Biochemist: The target is PqqD, a peptide chaperone of pyrroloquinoline quinone biosynthesis from Alphaproteobacteria: MTPATVPHLPRGVRLHHDRVRGTMVLLAPERALMLDEVGAAILGRVDGAAEVGQIAESLAQEYDAPLAEVSADVAEFLSDLARERLVDLHG

The starting nanobody is: EVQLVESGGGLVQAGGSLRLSCAASGRTFSSYAMGWFRQAPGKERTFVARISAAGGLAYYADSVKGRFTISRDNAKNTVYLQMNSLKPEDTAIYYCAAGRPFPNPNDVDYWGQGTQVTVSS

Modelled complex:
Amino acid sequence: MTPATVPHLPRGVRLHHDRVRGTMVLLAPERALMLDEVGAAILGRVDGAAEVGQIAESLAQEYDAPLAEVSADVAEFLSDLARERLVDLHG
Amino acid sequence: EVQLVESGGGLVQAGGSLRLSCAASGRTFSSYAMGWFRQAPGKERTFVARISAAGGLAYYADSVKGRFTISRDNAKNTVYLQMNSLKPEDTAIYYCAAGRPFPNPNDVDYWGQGTQVTVSS
């Protein structure tokens, strides 16, 4: 994975606001993954067009945090989801 | 296996400050998201703050935003909770927690033993 990699949600995978639990959920065939605030913030920027580096820059500005640390956290998060086939990585 | 040991709790007057530390031993600390939870007498353990594995992303319960800051030092295998503007309702046992990065805020793999914080008026 590089800063130029473009993540996207595969067919059948989508973000959903669970009103009963009051949290964001990543819905996939046969499972649902509850997200914390940061997971929801990362996935909310996954639109099939934004690059990983652009996502990290946006979050670093929002969280007023060092880009290098944010980039590492974003990359690990997306890599974990890609291993579970919940995100596709292009580029 | 990870062992978590909290320290820095104590008695403090309302409006005061306290810094909690959580030392991790055992497995690689830097691969875990770390957090703080608290349990007031007679209440359920509730979320306070969480920080990502590299330390770039932190978030907080609404009741502590602007007053508490979570941070980590991966070279020292330690996570901190800086607590400012303390209120009596912050009185609780504070627990350090380690878990998988991000996907579930209640998915905790390891808990510490807890450290008591008492805020007097």
């Amino acid at each position: 994975m590089t800063p130029a990699t473009v993540p996207h949600l595969p067919r059948g995978v989508r973000l959903h606001h669970d009103r009963v639990r009051g949290t964001m959920v990543l819905l996939a065939p046969e499972r649902a993954l509850m997200l914390d605030e940061v997971g929801a913030a990362i996935l909310g920027r996954v639109d099939g067009a934004a690059e990983v580096g652009q996502i990290a820059e946006s979050l670093a500005q929002e969280y007023d945090a060092p880009l290098a640390e944010v980039s590492a956290d974003v990359a690990e998060f997306l890599s974990d989801l890609a291993r579970e086939r919940l995100v596709d990585l292009h580029g | 296996e990870v062992q978590l040991v909290e320290s820095g709790g104590g008695l403090v007057q309302a409006g005061g400050s306290l810094r909690l530390s959580c030392a991790a031993s055992g497995r690689t600390f830097s691969s875990y998201a770390m957090g703080w939870f608290r349990q007031a007498p007679g209440k359920e353990r509730t979320f306070v703050a969480r920080i990502s594995a590299a330390g770039g992303l932190a978030y907080y319960a609404d009741s502590v935003k602007g007053r508490f800051t979570i941070s980590r030092d991966n070279a020292k295998n330690t996570v901190y909770l800086q607590m400012n503007s303390l209120k009596p309702e912050d009185t609780a046992i504070y627990y350090c927690a380690a878990g998988r990065p991000f996907p579930n805020p209640n998915d905790v793999d390891y808990w510490g033993q807890g450290t008591q914080v008492t805020v007097s008026s």

Numbering each chain sequentially, how does it sit?

Structural biologist: The binder's CDR2 gathers around the target's helical D73, with L57 and Y59 reaching toward target V38. CDR3 spans target L33, D36, F77 and E84. All structures and binding changes here are computed, reflecting a model's assessment of each variant's interface rather than measurements.

Biochemist: The first step is P101V+F102L in CDR3. P101 grazes target D80, while F102 rests on D36, V38 and F77.

Structural biologist: Computed binding goes down sharply, and no reliable pose emerges. Losing either proline's rigidity or the aromatic ring could be responsible.

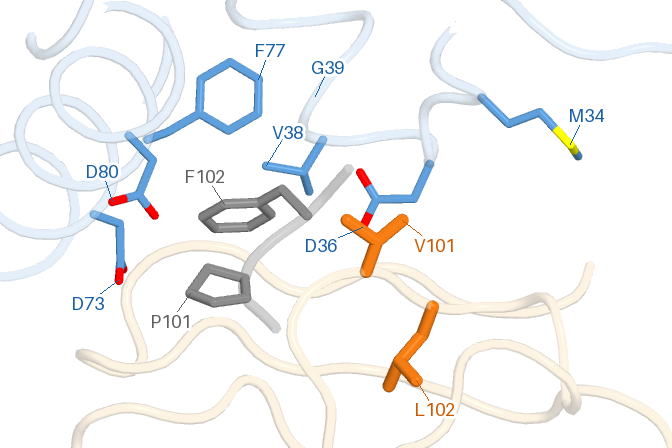
P101V+F102L overlaid on the earlier pose near target D36, V38, F77 and D80, with old side chains gray, new ones orange and target residues blue. Here and below, any dashes link polar atoms that lie close in one sampled model; a bond that most other predictions lack is treated as absent in the text.

Biochemist: What about S52I+P105K? S52 in CDR2 hydrogen-bonds to target D73, and P105 in CDR3 touches target D36.

Structural biologist: The pair is predicted to be strongly deleterious, leaving the placement uncertain. Isoleucine has no hydroxyl to offer D73, though lysine may also contribute.

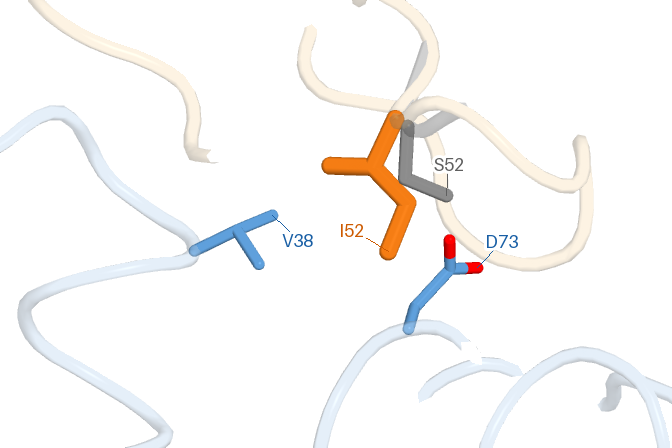
S52I overlaid on the earlier pose beside target V38 and D73.

Biochemist: And M34I+S52T? The binder's M34, in CDR1, has no lasting target contact; S52 holds that bond to D73.

Structural biologist: Computed binding goes up, making this the baseline. T52 keeps the bond and also touches target V38, while F102 loses packing against D36 and V38. Threonine's added methyl may help, but I34, still without steady contact, could act indirectly.

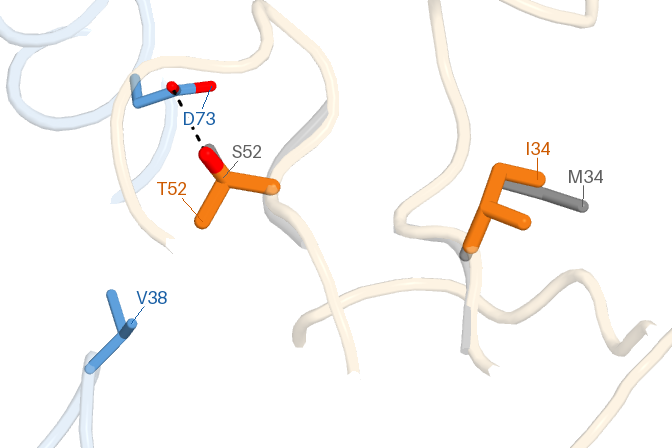
M34I+S52T, with target V38 and D73.

Biochemist: Next, A54L+G55F+Y59A in CDR2. The backbones of A54 and G55 hydrogen-bond to target D73, and A54 touches E69. Y59 bonds to target D36 and lies against E37 and V38.

Structural biologist: This is expected to be a much weaker binder, with no dependable pose. Bulk may crowd the turn around D73, and alanine cannot supply tyrosine's contacts.

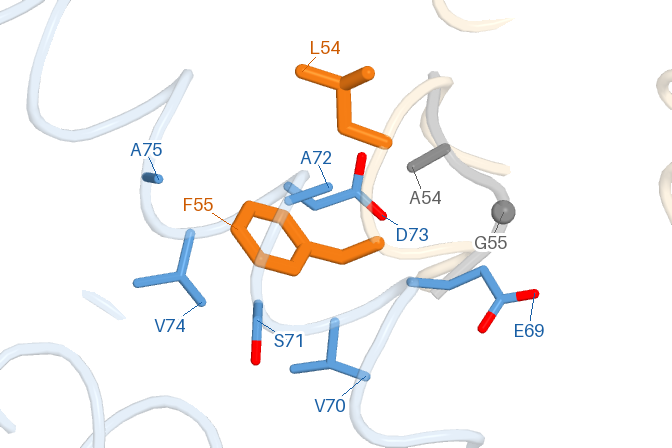
A54L+G55F overlaid on the earlier pose along target E69 to A75.

Biochemist: How does R50K+Y59R+P103V fare? R50 in CDR2 forms a salt bridge with target D36, Y59 covers D36 to V38, and P103 in CDR3 meets target L33.

Structural biologist: It is predicted to be beneficial and becomes the baseline. K50 keeps the bridge, V103 still meets L33, and R59 touches only E37. The binder's R100 gains bridges to target D80 and E84 but approaches the like-charged target R31, while T52 and P105 lose some packing. The bridges may outweigh those costs; no single mutation can be credited.

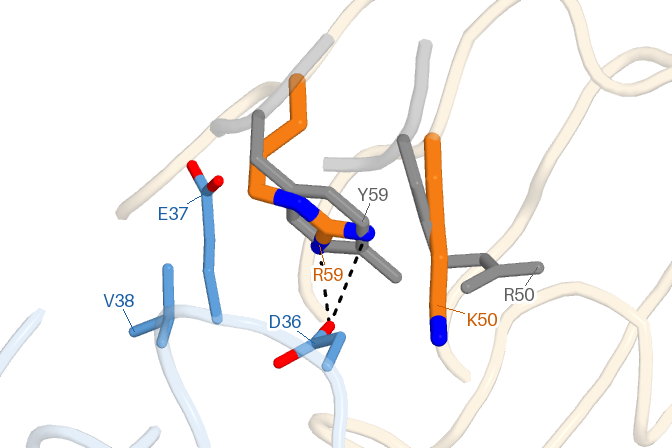
R50K+Y59R, with target D36, E37 and V38.

Biochemist: Consider A54S+L57V+V103I. A54 sits by target E69 and D73, L57 against target V38 and Y63, and V103 against target L33.

Structural biologist: Computed binding goes down steeply, without a trustworthy pose. The mutations look conservative, but valine may fall short of the hydrophobic patch leucine reaches.

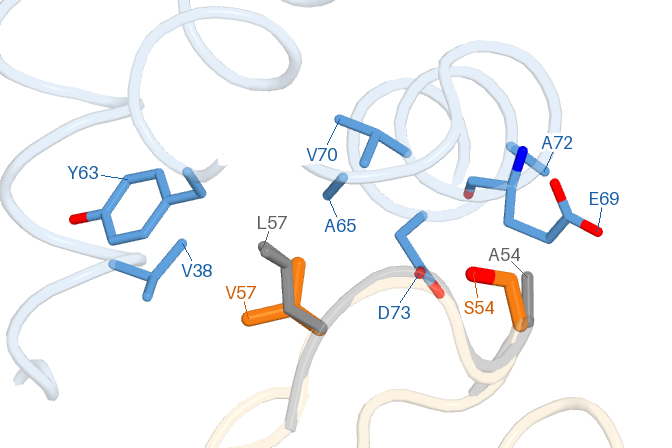
A54S+L57V overlaid on the earlier pose near target V38, Y63, E69 and D73.

Biochemist: Then A54V+R100T? A54 adjoins target E69 and D73. R100 bridges to target D80 and E84, touches L33 and lies near R31.

Structural biologist: The expectation is a far weaker binder, which the model cannot place reliably. Threonine cannot form those salt bridges, and valine may crowd the turn.

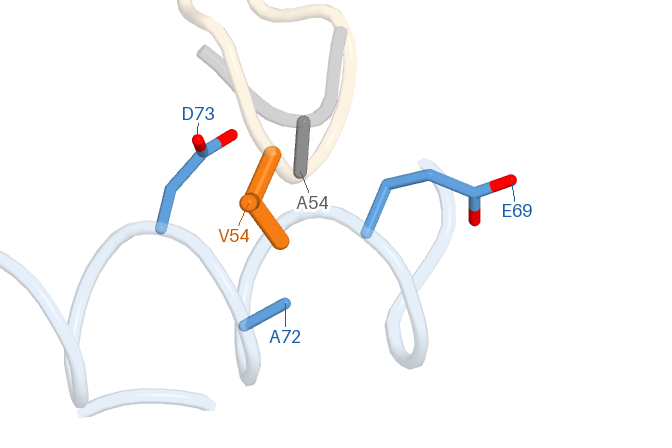
A54V overlaid on the earlier pose beside target E69, A72 and D73.

Biochemist: Take A53T+G56E+N104E+P105L. A53 and G56 bond to target D73 through their backbones. N104 pairs backbone to backbone with target M34, and P105 brushes D36.

Structural biologist: Together they are predicted to be highly deleterious, with the pose unresolved. Two added carboxylates plausibly suit this acidic surface poorly.

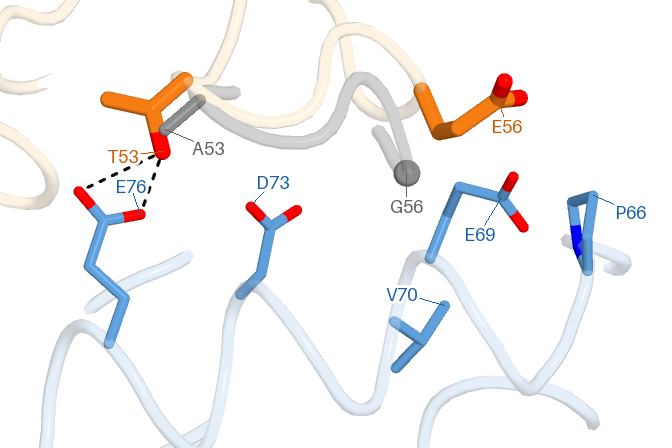
A53T+G56E, with target E69, D73 and E76.

Biochemist: What of T52H+A54N+F102I+V103N? T52 and A54 bond to target D73, and V103 meets L33. F102 bonds to target D36's backbone and nestles among V38, G39, I42, D73 and F77.

Structural biologist: Computed binding goes down a long way, and no convincing pose remains. Both contact loops change, so the cause is unclear, though isoleucine may fill the ring's site poorly.

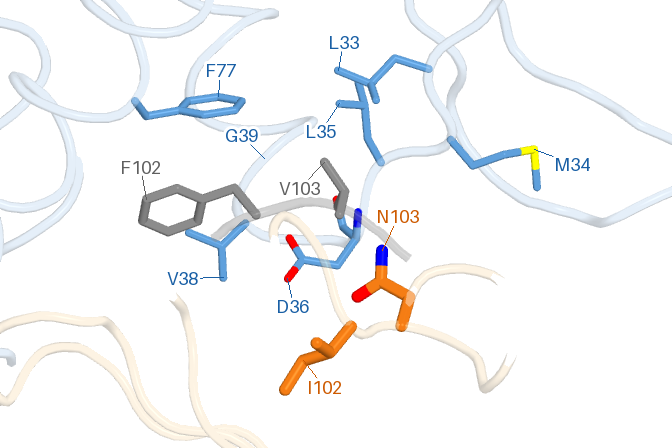
F102I+V103N overlaid on the earlier pose near target L33, D36, V38 and F77.

Biochemist: And the reversion R59Y alone? R59 touches just target E37.

Structural biologist: This is expected to be a stronger binder, and it is carried forward. Y59 again hydrogen-bonds to target D36 and covers D36 to V38, while R100 no longer sits near target R31. Even beside acidic residues, a ring with a hydroxyl apparently serves better than a positive charge, so the earlier gain probably came despite Y59R.

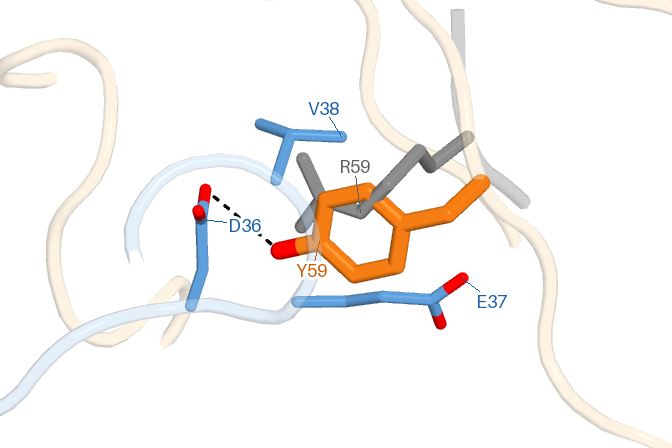
R59Y, with target D36, E37 and V38.

Biochemist: How about A53E? A53 contributes a backbone bond to target D73.

Structural biologist: The mutation is predicted to be deleterious. E53 touches target E76, putting its negative charge near both E76 and D73, so repulsion is the likely reason.

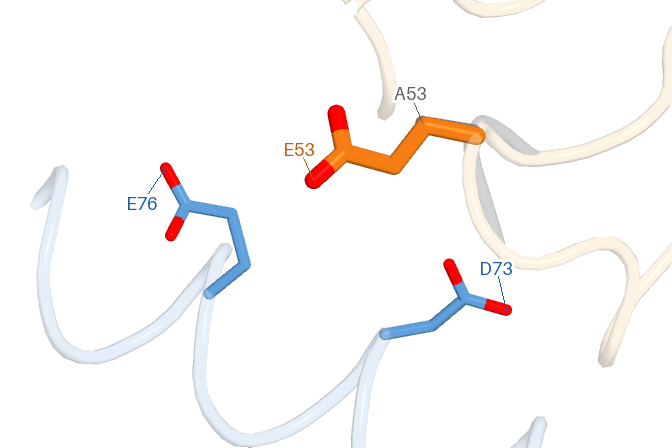
A53E, with target D73 and E76.

Biochemist: Now A53Y+A54V+L57Q+Y59R. Both alanines bond to target D73, L57 contacts target V38, Y63 and V70, and Y59 spans D36 to V38.

Structural biologist: Computed binding goes down heavily, with no credible placement. We have seen the model prefer tyrosine at 59, and polar glutamine probably suits leucine's hydrophobic patch badly.

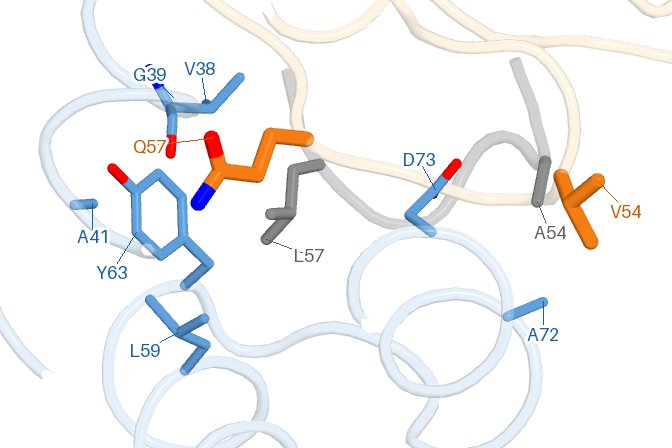
A54V+L57Q overlaid on the earlier pose near target V38, Y63 and D73.

Biochemist: What does G56V+L57I do? G56's backbone bonds to target D73, and L57 lies on V38, Y63 and V70.

Structural biologist: It is expected to be a much weaker binder, and it docks differently. V56 bonds to and presses against D73, while I57 moves to target I42, D73 and F77. Two beta-branched residues may be incompatible with the original turn.

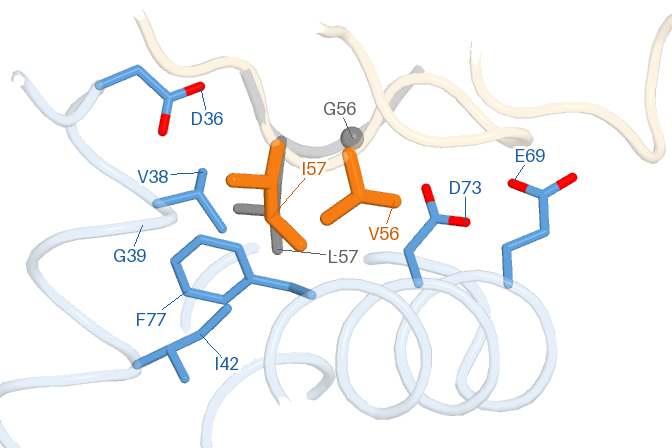
G56V+L57I, with the old binder overlaid on the new pose near target V38, I42, D73 and F77.

Biochemist: And A53Q+Y59N+F102R? A53 bonds to target D73, Y59 to D36, and F102 sits among target V38, G39, I42 and F77.

Structural biologist: The combination is predicted to be severely deleterious. Q53 keeps the backbone bond, but N59 touches only E37. R102 contacts target F77 and L81 and bridges to D80 and E84. Those bridges apparently cannot replace the packing of two aromatic rings.

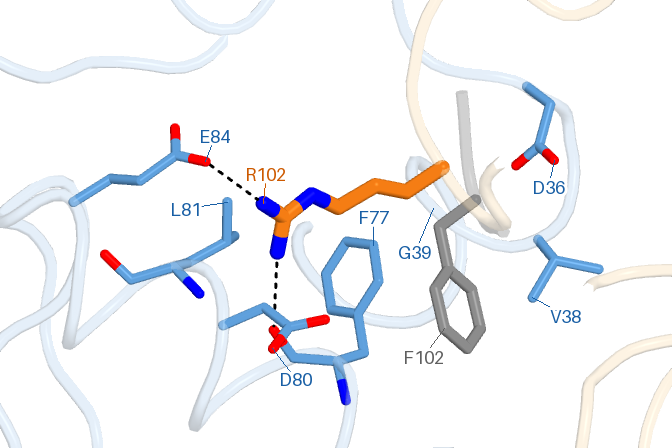
F102R, with target V38, F77, D80, L81 and E84.

Biochemist: What happens with A54N+R100Y? A54 lies against target E69 and bonds to D73; R100 bridges to target E84.

Structural biologist: Computed binding goes down markedly, and the pose is uncertain. Tyrosine lacks the charge for E84, and asparagine may be too large for the turn.

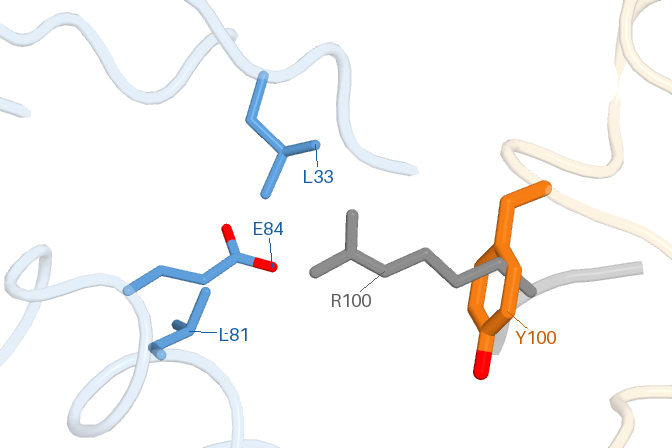
R100Y overlaid on the earlier pose near target L33, L81 and E84.

Biochemist: Then S31T+K50R+V103A+N106Y? The binder's S31 in CDR1 and N106 in CDR3 lack steady target contacts. K50 bridges to target D36, and V103 meets L33.

Structural biologist: This is predicted to be beneficial and becomes the baseline. R50 keeps the bridge, A103 only skims target L33 to D36, and neither T31 nor Y106 makes lasting contact. These contacts do not explain the gain.

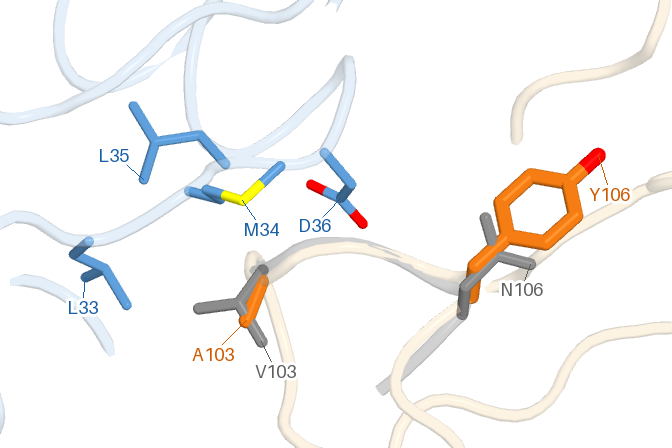
V103A+N106Y, with target L33, M34, L35 and D36.

Biochemist: Which design is best overall?

Structural biologist: That one, carrying S31T+M34I+S52T+V103A+N106Y relative to the start. It has a confidently modelled interface and is expected to be a far stronger binder: EVQLVESGGGLVQAGGSLRLSCAASGRTFSTYAIGWFRQAPGKERTFVARITAAGGLAYYADSVKGRFTISRDNAKNTVYLQMNSLKPEDTAIYYCAAGRPFANPYDVDYWGQGTQVTVSS

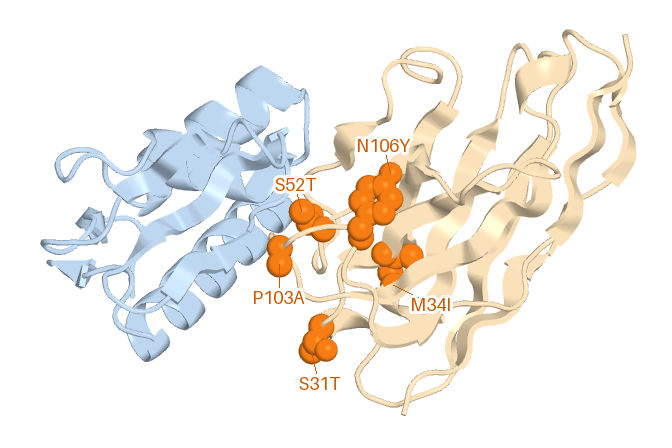
The final complex, with the target pale blue, the binder pale orange and side chains differing from the start as orange spheres.

Biochemist: So what does this target want?

Structural biologist: The predictions favor a compact CDR2 turn around target D73, with a small hydroxyl side chain at binder position 52 and backbone bonds from A53, A54 and G56. They favor leucine at 57 against target V38, Y63 and V70, and both tyrosine at 59 and a positive charge at 50 for target D36. In CDR3, they favor arginine at 100 for target E84 and phenylalanine at 102 among target V38, I42 and F77, with the backbones of 102 and 104 bonding to target D36 and M34. Position 103 accepts proline, valine or alanine.

They argue against negative charge near target D73 and E76, bulk in the turn, and trading aromatic packing for charge. Every variant replacing A54 or F102 fares much worse in the model, though always alongside other mutations; only the preferences for tyrosine over arginine at 59 and alanine over glutamate at 53 rest on single changes.